Fitting a nanobody to the helical face of a Fido domain protein

The chemical problem at this site was to cover hydrophobic helix surfaces while accommodating the polar groups among them. The target, a Fido domain-containing protein from Halobacteria, presented leucines and tryptophans alongside a histidine, an arginine and several acidic side chains. Burying nonpolar surface generally pays, but polar groups that lose their water need new partners.

Target sequence: MSDELPTAKEILATHELVEEHWDLKYRGTRVAAPRLKFKRLLRRVSESEPVYPRAAALLREIATEHYFEDGNKRTAWLTMRDYLDRHGEKPADTGETAVQVMKRIRRFDTEELAIWLVTGDLDHDKLEP

Starting nanobody: DVQLVESGGGLVQAGGSLRLSCAASGFTGNNDYMYWGRQAPGKGREWVSGISHDGSTTYYADSVKGRFTISRDNAKNTLYLQMNNLKPEDTALYYCARIESSGTPKIYWGQGTQVTVSS

Residues are numbered sequentially along each chain, without an antibody numbering scheme. However reasonable they look, the structures and binding effects in this ranked series of variants were all computed, and none was measured. Each step was made on, and compared with, the best design so far, which I call the baseline.

Step 1 was S101W, in the nanobody's CDR3, where the serine had rested against the target's His21. The variant was predicted to bind far more weakly. It had no reliable binding pose, so there were no new contacts to read. A bulky indole probably needed more room than the serine's spot offered. Ser101 stayed.

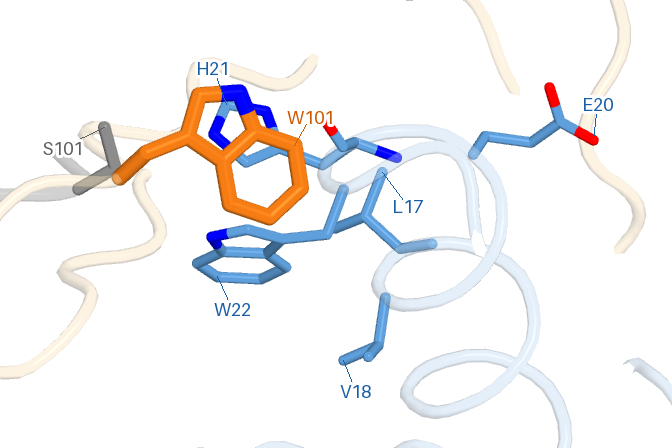
S101W laid onto the baseline pose, with the old side chain in gray, the new one in orange and target residues, including His21 and Trp22, in blue. These views use one predicted model apiece and draw its polar contacts as dashes; the text goes by what most predictions agree on, which may be fewer bonds.

Step 2, I99L, changed a CDR3 isoleucine that touched the target's Leu17 and His21. Predicted binding was about the same, and the baseline stood. The leucine kept His21 and reached the target's Trp22 and Leu78, but let go of Leu17, while the binder's Ser101 also picked up Trp22. Moving the side chain's branch point seemed to trade one piece of hydrophobic packing for another.

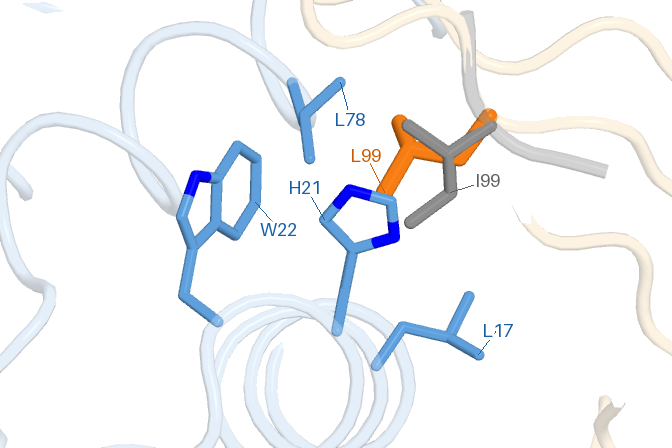
I99L among the target's Leu17, His21, Trp22 and Leu78.

Step 3 was P105N. This CDR3 proline sat against the target's Trp22, Trp77 and Leu78, and its backbone accepted a hydrogen bond from Trp77. The modelled interaction got much weaker. No trustworthy pose emerged, but a polar amide was plausibly a poor match for that hydrophobic cluster, and the loop also lost the backbone restraint of the proline ring. The edit was dropped.

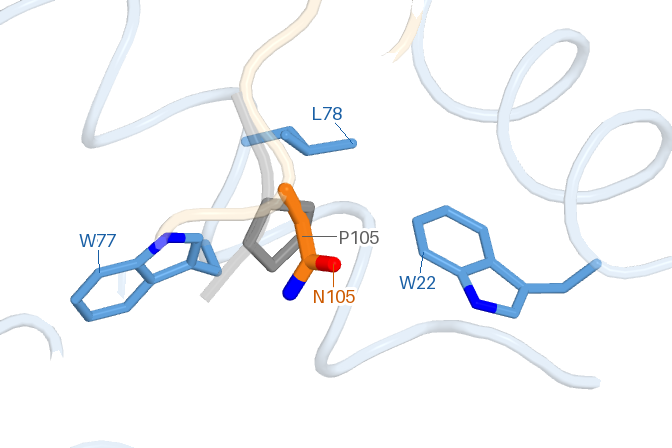
P105N overlaid on the baseline pose beside the target's Trp22, Trp77 and Leu78.

Step 4, P105I, replaced the same proline with a hydrophobic residue. It scored far below the baseline and was dropped too, again without a dependable pose. Greasiness alone therefore did not suffice, which suggested that proline's compact shape or its hold on the loop mattered.

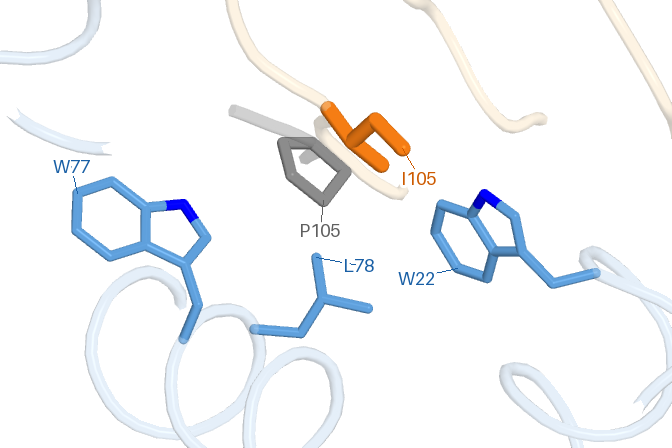
P105I placed on the baseline pose, with the target's Trp22, Trp77 and Leu78.

Step 5 combined Y59R and K106N. The CDR2 tyrosine lay against the target's Glu20. The CDR3 lysine formed a salt bridge with the target's Asp85 and leaned on Arg81 despite their like charges. Predicted binding was much weaker, and neither edit was kept. Losing the salt bridge was one possible cause, but the variant could not be placed reliably and the two effects could not be separated.

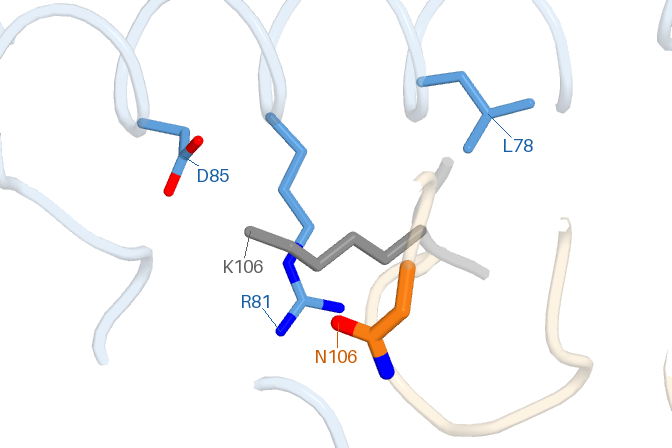
K106N overlaid on the baseline pose near the target's Leu78, Arg81 and Asp85.

Step 6 paired Y59F with I99Y, altering the tyrosine on the target's Glu20 and the isoleucine on its Leu17 and His21. The pair was predicted to be very harmful and was discarded. The binding geometry was uncertain. A phenol ring may have crowded position 99, although removing the hydroxyl at position 59 could also have contributed.

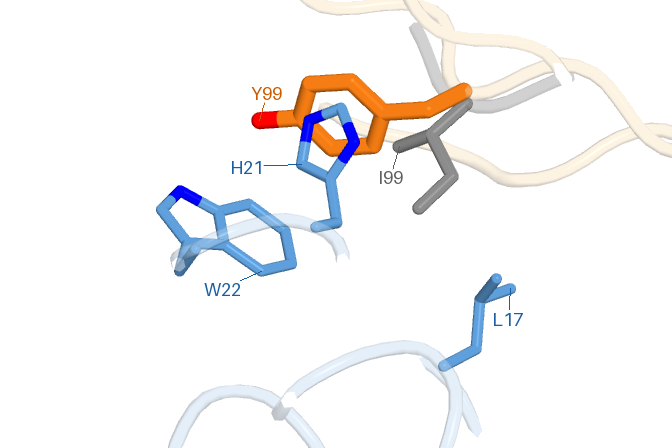
I99Y laid onto the baseline pose beside the target's Leu17, His21 and Trp22.

Step 7 was Y35F, in CDR1, where the tyrosine contacted the target's Leu17 and His21 and hydrogen-bonded to the histidine. The edit was predicted to be harmless, with no real gain, so Tyr35 stayed. Phenylalanine retained only Leu17. Elsewhere, the binder's Trp47 lost its hydrogen bond to the backbone of target Ala13, and the binder's Ile107 left Leu17. In return, the target's Arg81 gained a hydrogen bond with the binder's Thr104 and no longer lay close to the charge of Lys106. These shifts may have roughly cancelled.

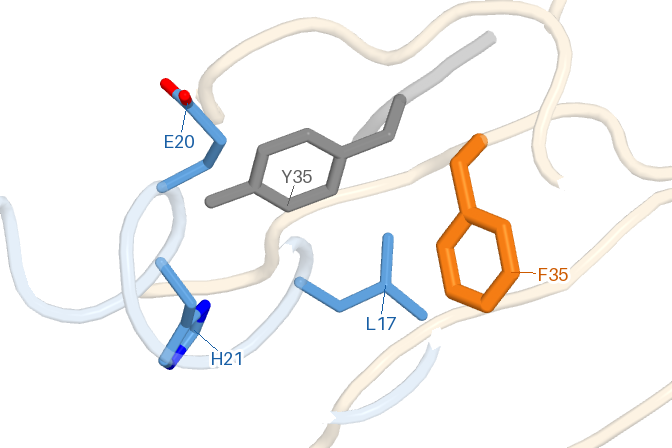
Y35F next to the target's Leu17, Glu20 and His21.

Step 8 made Y59E and I99F together, again replacing the residues that met the target's Glu20, Leu17 and His21. The variant scored below the baseline and was set aside. Its pose was too uncertain to explain why. A glutamate might have repelled Glu20, and a rigid aromatic ring might have fitted poorly at position 99, but neither idea was tested alone.

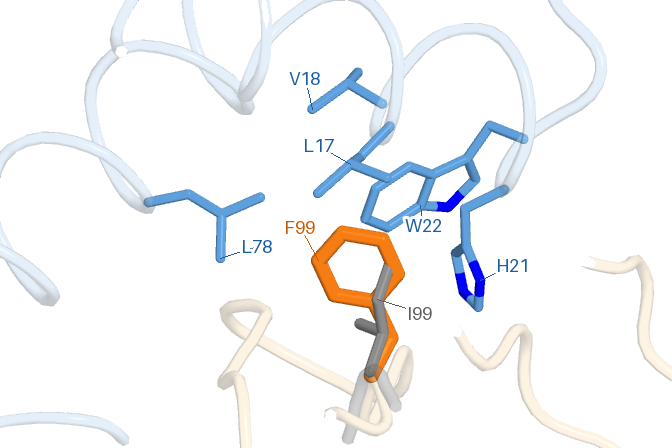
I99F with the target's Leu17, Val18, His21, Trp22 and Leu78.

Step 9, S101N, put an amide in place of the serine beside the target's His21. The modelled interaction became far weaker, and the serine was retained. There was no credible pose to inspect. Asparagine is polar and only modestly larger, so the position appeared to be particular about size or hydrogen-bond geometry.

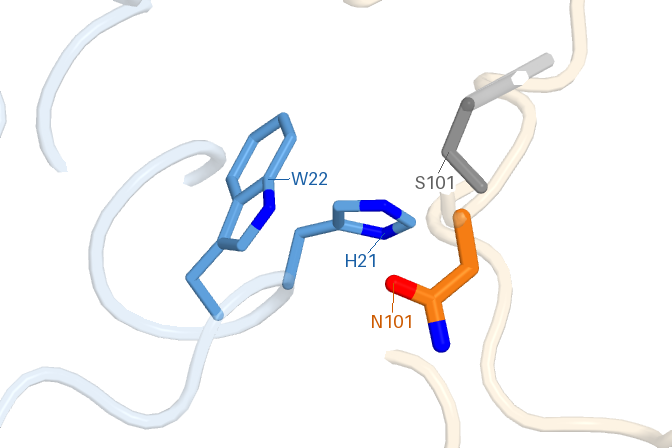
S101N beside the target's His21 and Trp22.

Step 10 combined T104I and P105L in CDR3. The threonine touched the target's Trp77 and Thr94, hydrogen-bonded to the backbone of Thr94, and used its own backbone to bond to Arg81. The proline occupied the cluster of Trp22, Trp77 and Leu78. This variant was predicted to bind much more weakly and was not kept. It had no well-defined pose. Given steps 3 and 4, losing proline could have accounted for the result, leaving the effect of T104I unknown.

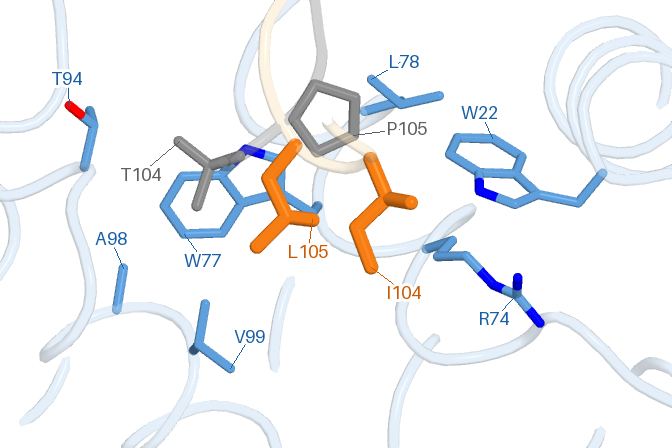
T104I and P105L among target residues including Trp22, Trp77, Leu78 and Thr94.

Step 11 was S101R, at the serine that contacted the target's His21. It scored far below the baseline, which stayed as it was, and yielded no convincing complex. Aromatic, neutral polar and charged replacements had now all fared badly. All were larger than serine, so limited space was the simplest inference.

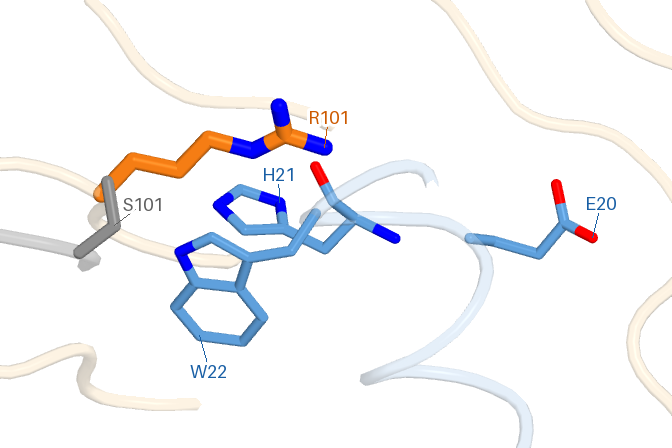
S101R overlaid on the baseline pose near the target's Glu20, His21 and Trp22.

Step 12, T104M, replaced the threonine that met the target's Trp77, Thr94 and Arg81. The variant was predicted to bind more tightly and became the baseline. Methionine gave up the hydrogen bond to Thr94, but kept the packing against Trp77 and Thr94 and the backbone bond to Arg81. It also extended to the target's Ala98 and Val99. Its long, flexible side chain probably covered enough nonpolar helix surface to outweigh the lost bond.

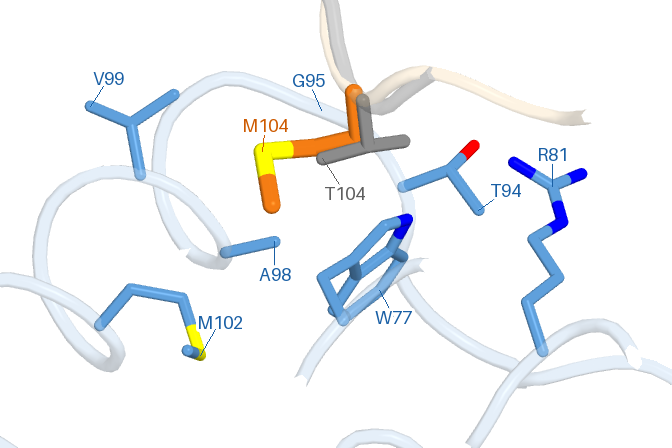
T104M with target residues including Trp77, Thr94, Ala98 and Val99.

Step 13 brought in Y33D and K106R. The CDR1 tyrosine had rested on the target's His21, while the lysine lay along Arg81 and paired with Asp85. Predicted binding was stronger, and both edits joined T104M in the baseline. Asp33 stayed against His21 and added a hydrogen bond to it, a natural pairing of carboxylate and imidazole. Arg106 preserved the lysine's contacts, including the salt bridge and the nearby like charge, and the binder's Met104 lost its backbone bond to Arg81. The new histidine bond was an appealing explanation, but neither edit was tried alone, so the credit belonged to the pair.

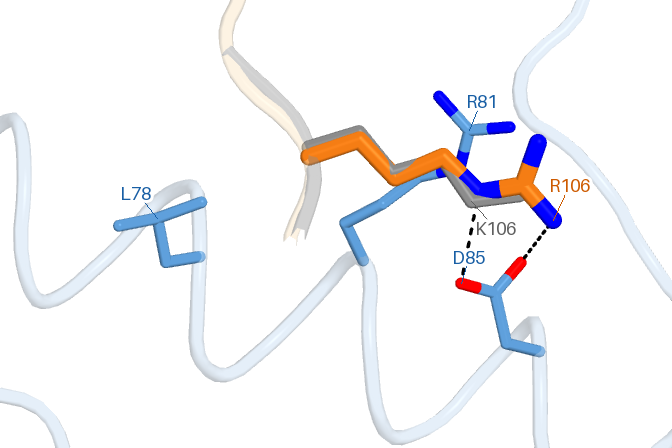
K106R beside the target's Leu78, Arg81 and Asp85.

Step 14 was I99V, which shortened the isoleucine lying against the target's Leu17 and His21. The modelled interaction was essentially unchanged, and the edit was not carried forward. Valine held the same contacts, suggesting that isoleucine's extra carbon contributed little.

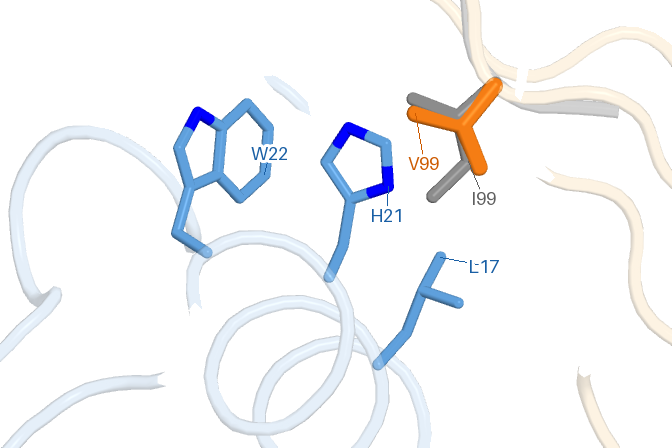
I99V near the target's Leu17, His21 and Trp22.

Step 15 applied I99L to the current baseline, where the isoleucine still touched the target's Leu17 and His21. The edit was predicted to be helpful and was kept. Leucine reached the target's Trp22 and Leu78 as in step 2, but now held on to Leu17 as well as His21. The intervening edits may have adjusted how the loop sat, turning an exchange of contacts into a net gain. An edit that looks neutral in one background can be worth retesting in another.

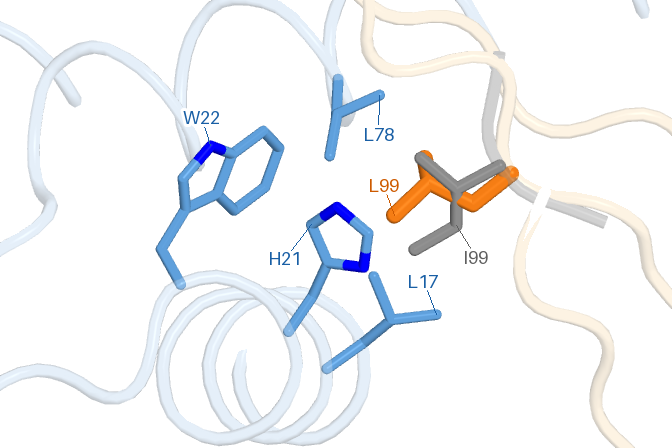
I99L surrounded by the target's Leu17, His21, Trp22 and Leu78.

The best design overall carried Y33D, I99L, T104M and K106R. It was predicted to bind far more tightly than the start, and its interface was modelled with confidence.

Final nanobody: DVQLVESGGGLVQAGGSLRLSCAASGFTGNNDDMYWGRQAPGKGREWVSGISHDGSTTYYADSVKGRFTISRDNAKNTLYLQMNNLKPEDTALYYCARLESSGMPRIYWGQGTQVTVSS

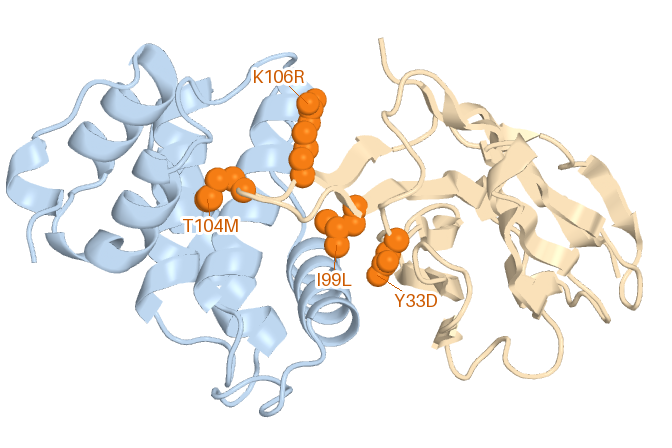
The whole final complex, with the target in pale blue, the nanobody in pale orange and the side chains that differ from the start as orange spheres.

Taken together, the predictions favored a CDR3 that laid well-fitted nonpolar side chains across the target's helices. That meant proline at 105 against the target's Trp22, Trp77 and Leu78, a long, flexible methionine at 104 reaching Ala98 and Val99, and an aliphatic residue at 99, preferably a leucine able to span Leu17, His21, Trp22 and Leu78.

Around the target's His21 they favored hydrogen-bonding partners, supplied in the final model by the binder's Asp33, Tyr35 and small Ser101, although phenylalanine was tolerated at 35. A positive side chain at 106 paired with the target's Asp85, with Arg106 and Asp33 supported only jointly. The binder's Tyr59 covered the target's Glu20 and was never changed alone. Its Trp47, Ile107 and Trp109 met the target's Ala13 and Leu17, Leu78, and Asp82 respectively, but were never varied.

The predictions argued most clearly against enlarging Ser101 or replacing Pro105. On the weaker evidence of paired edits, they also discouraged aromatic rings at 99, substitutions at 59 and removal of the charge at 106.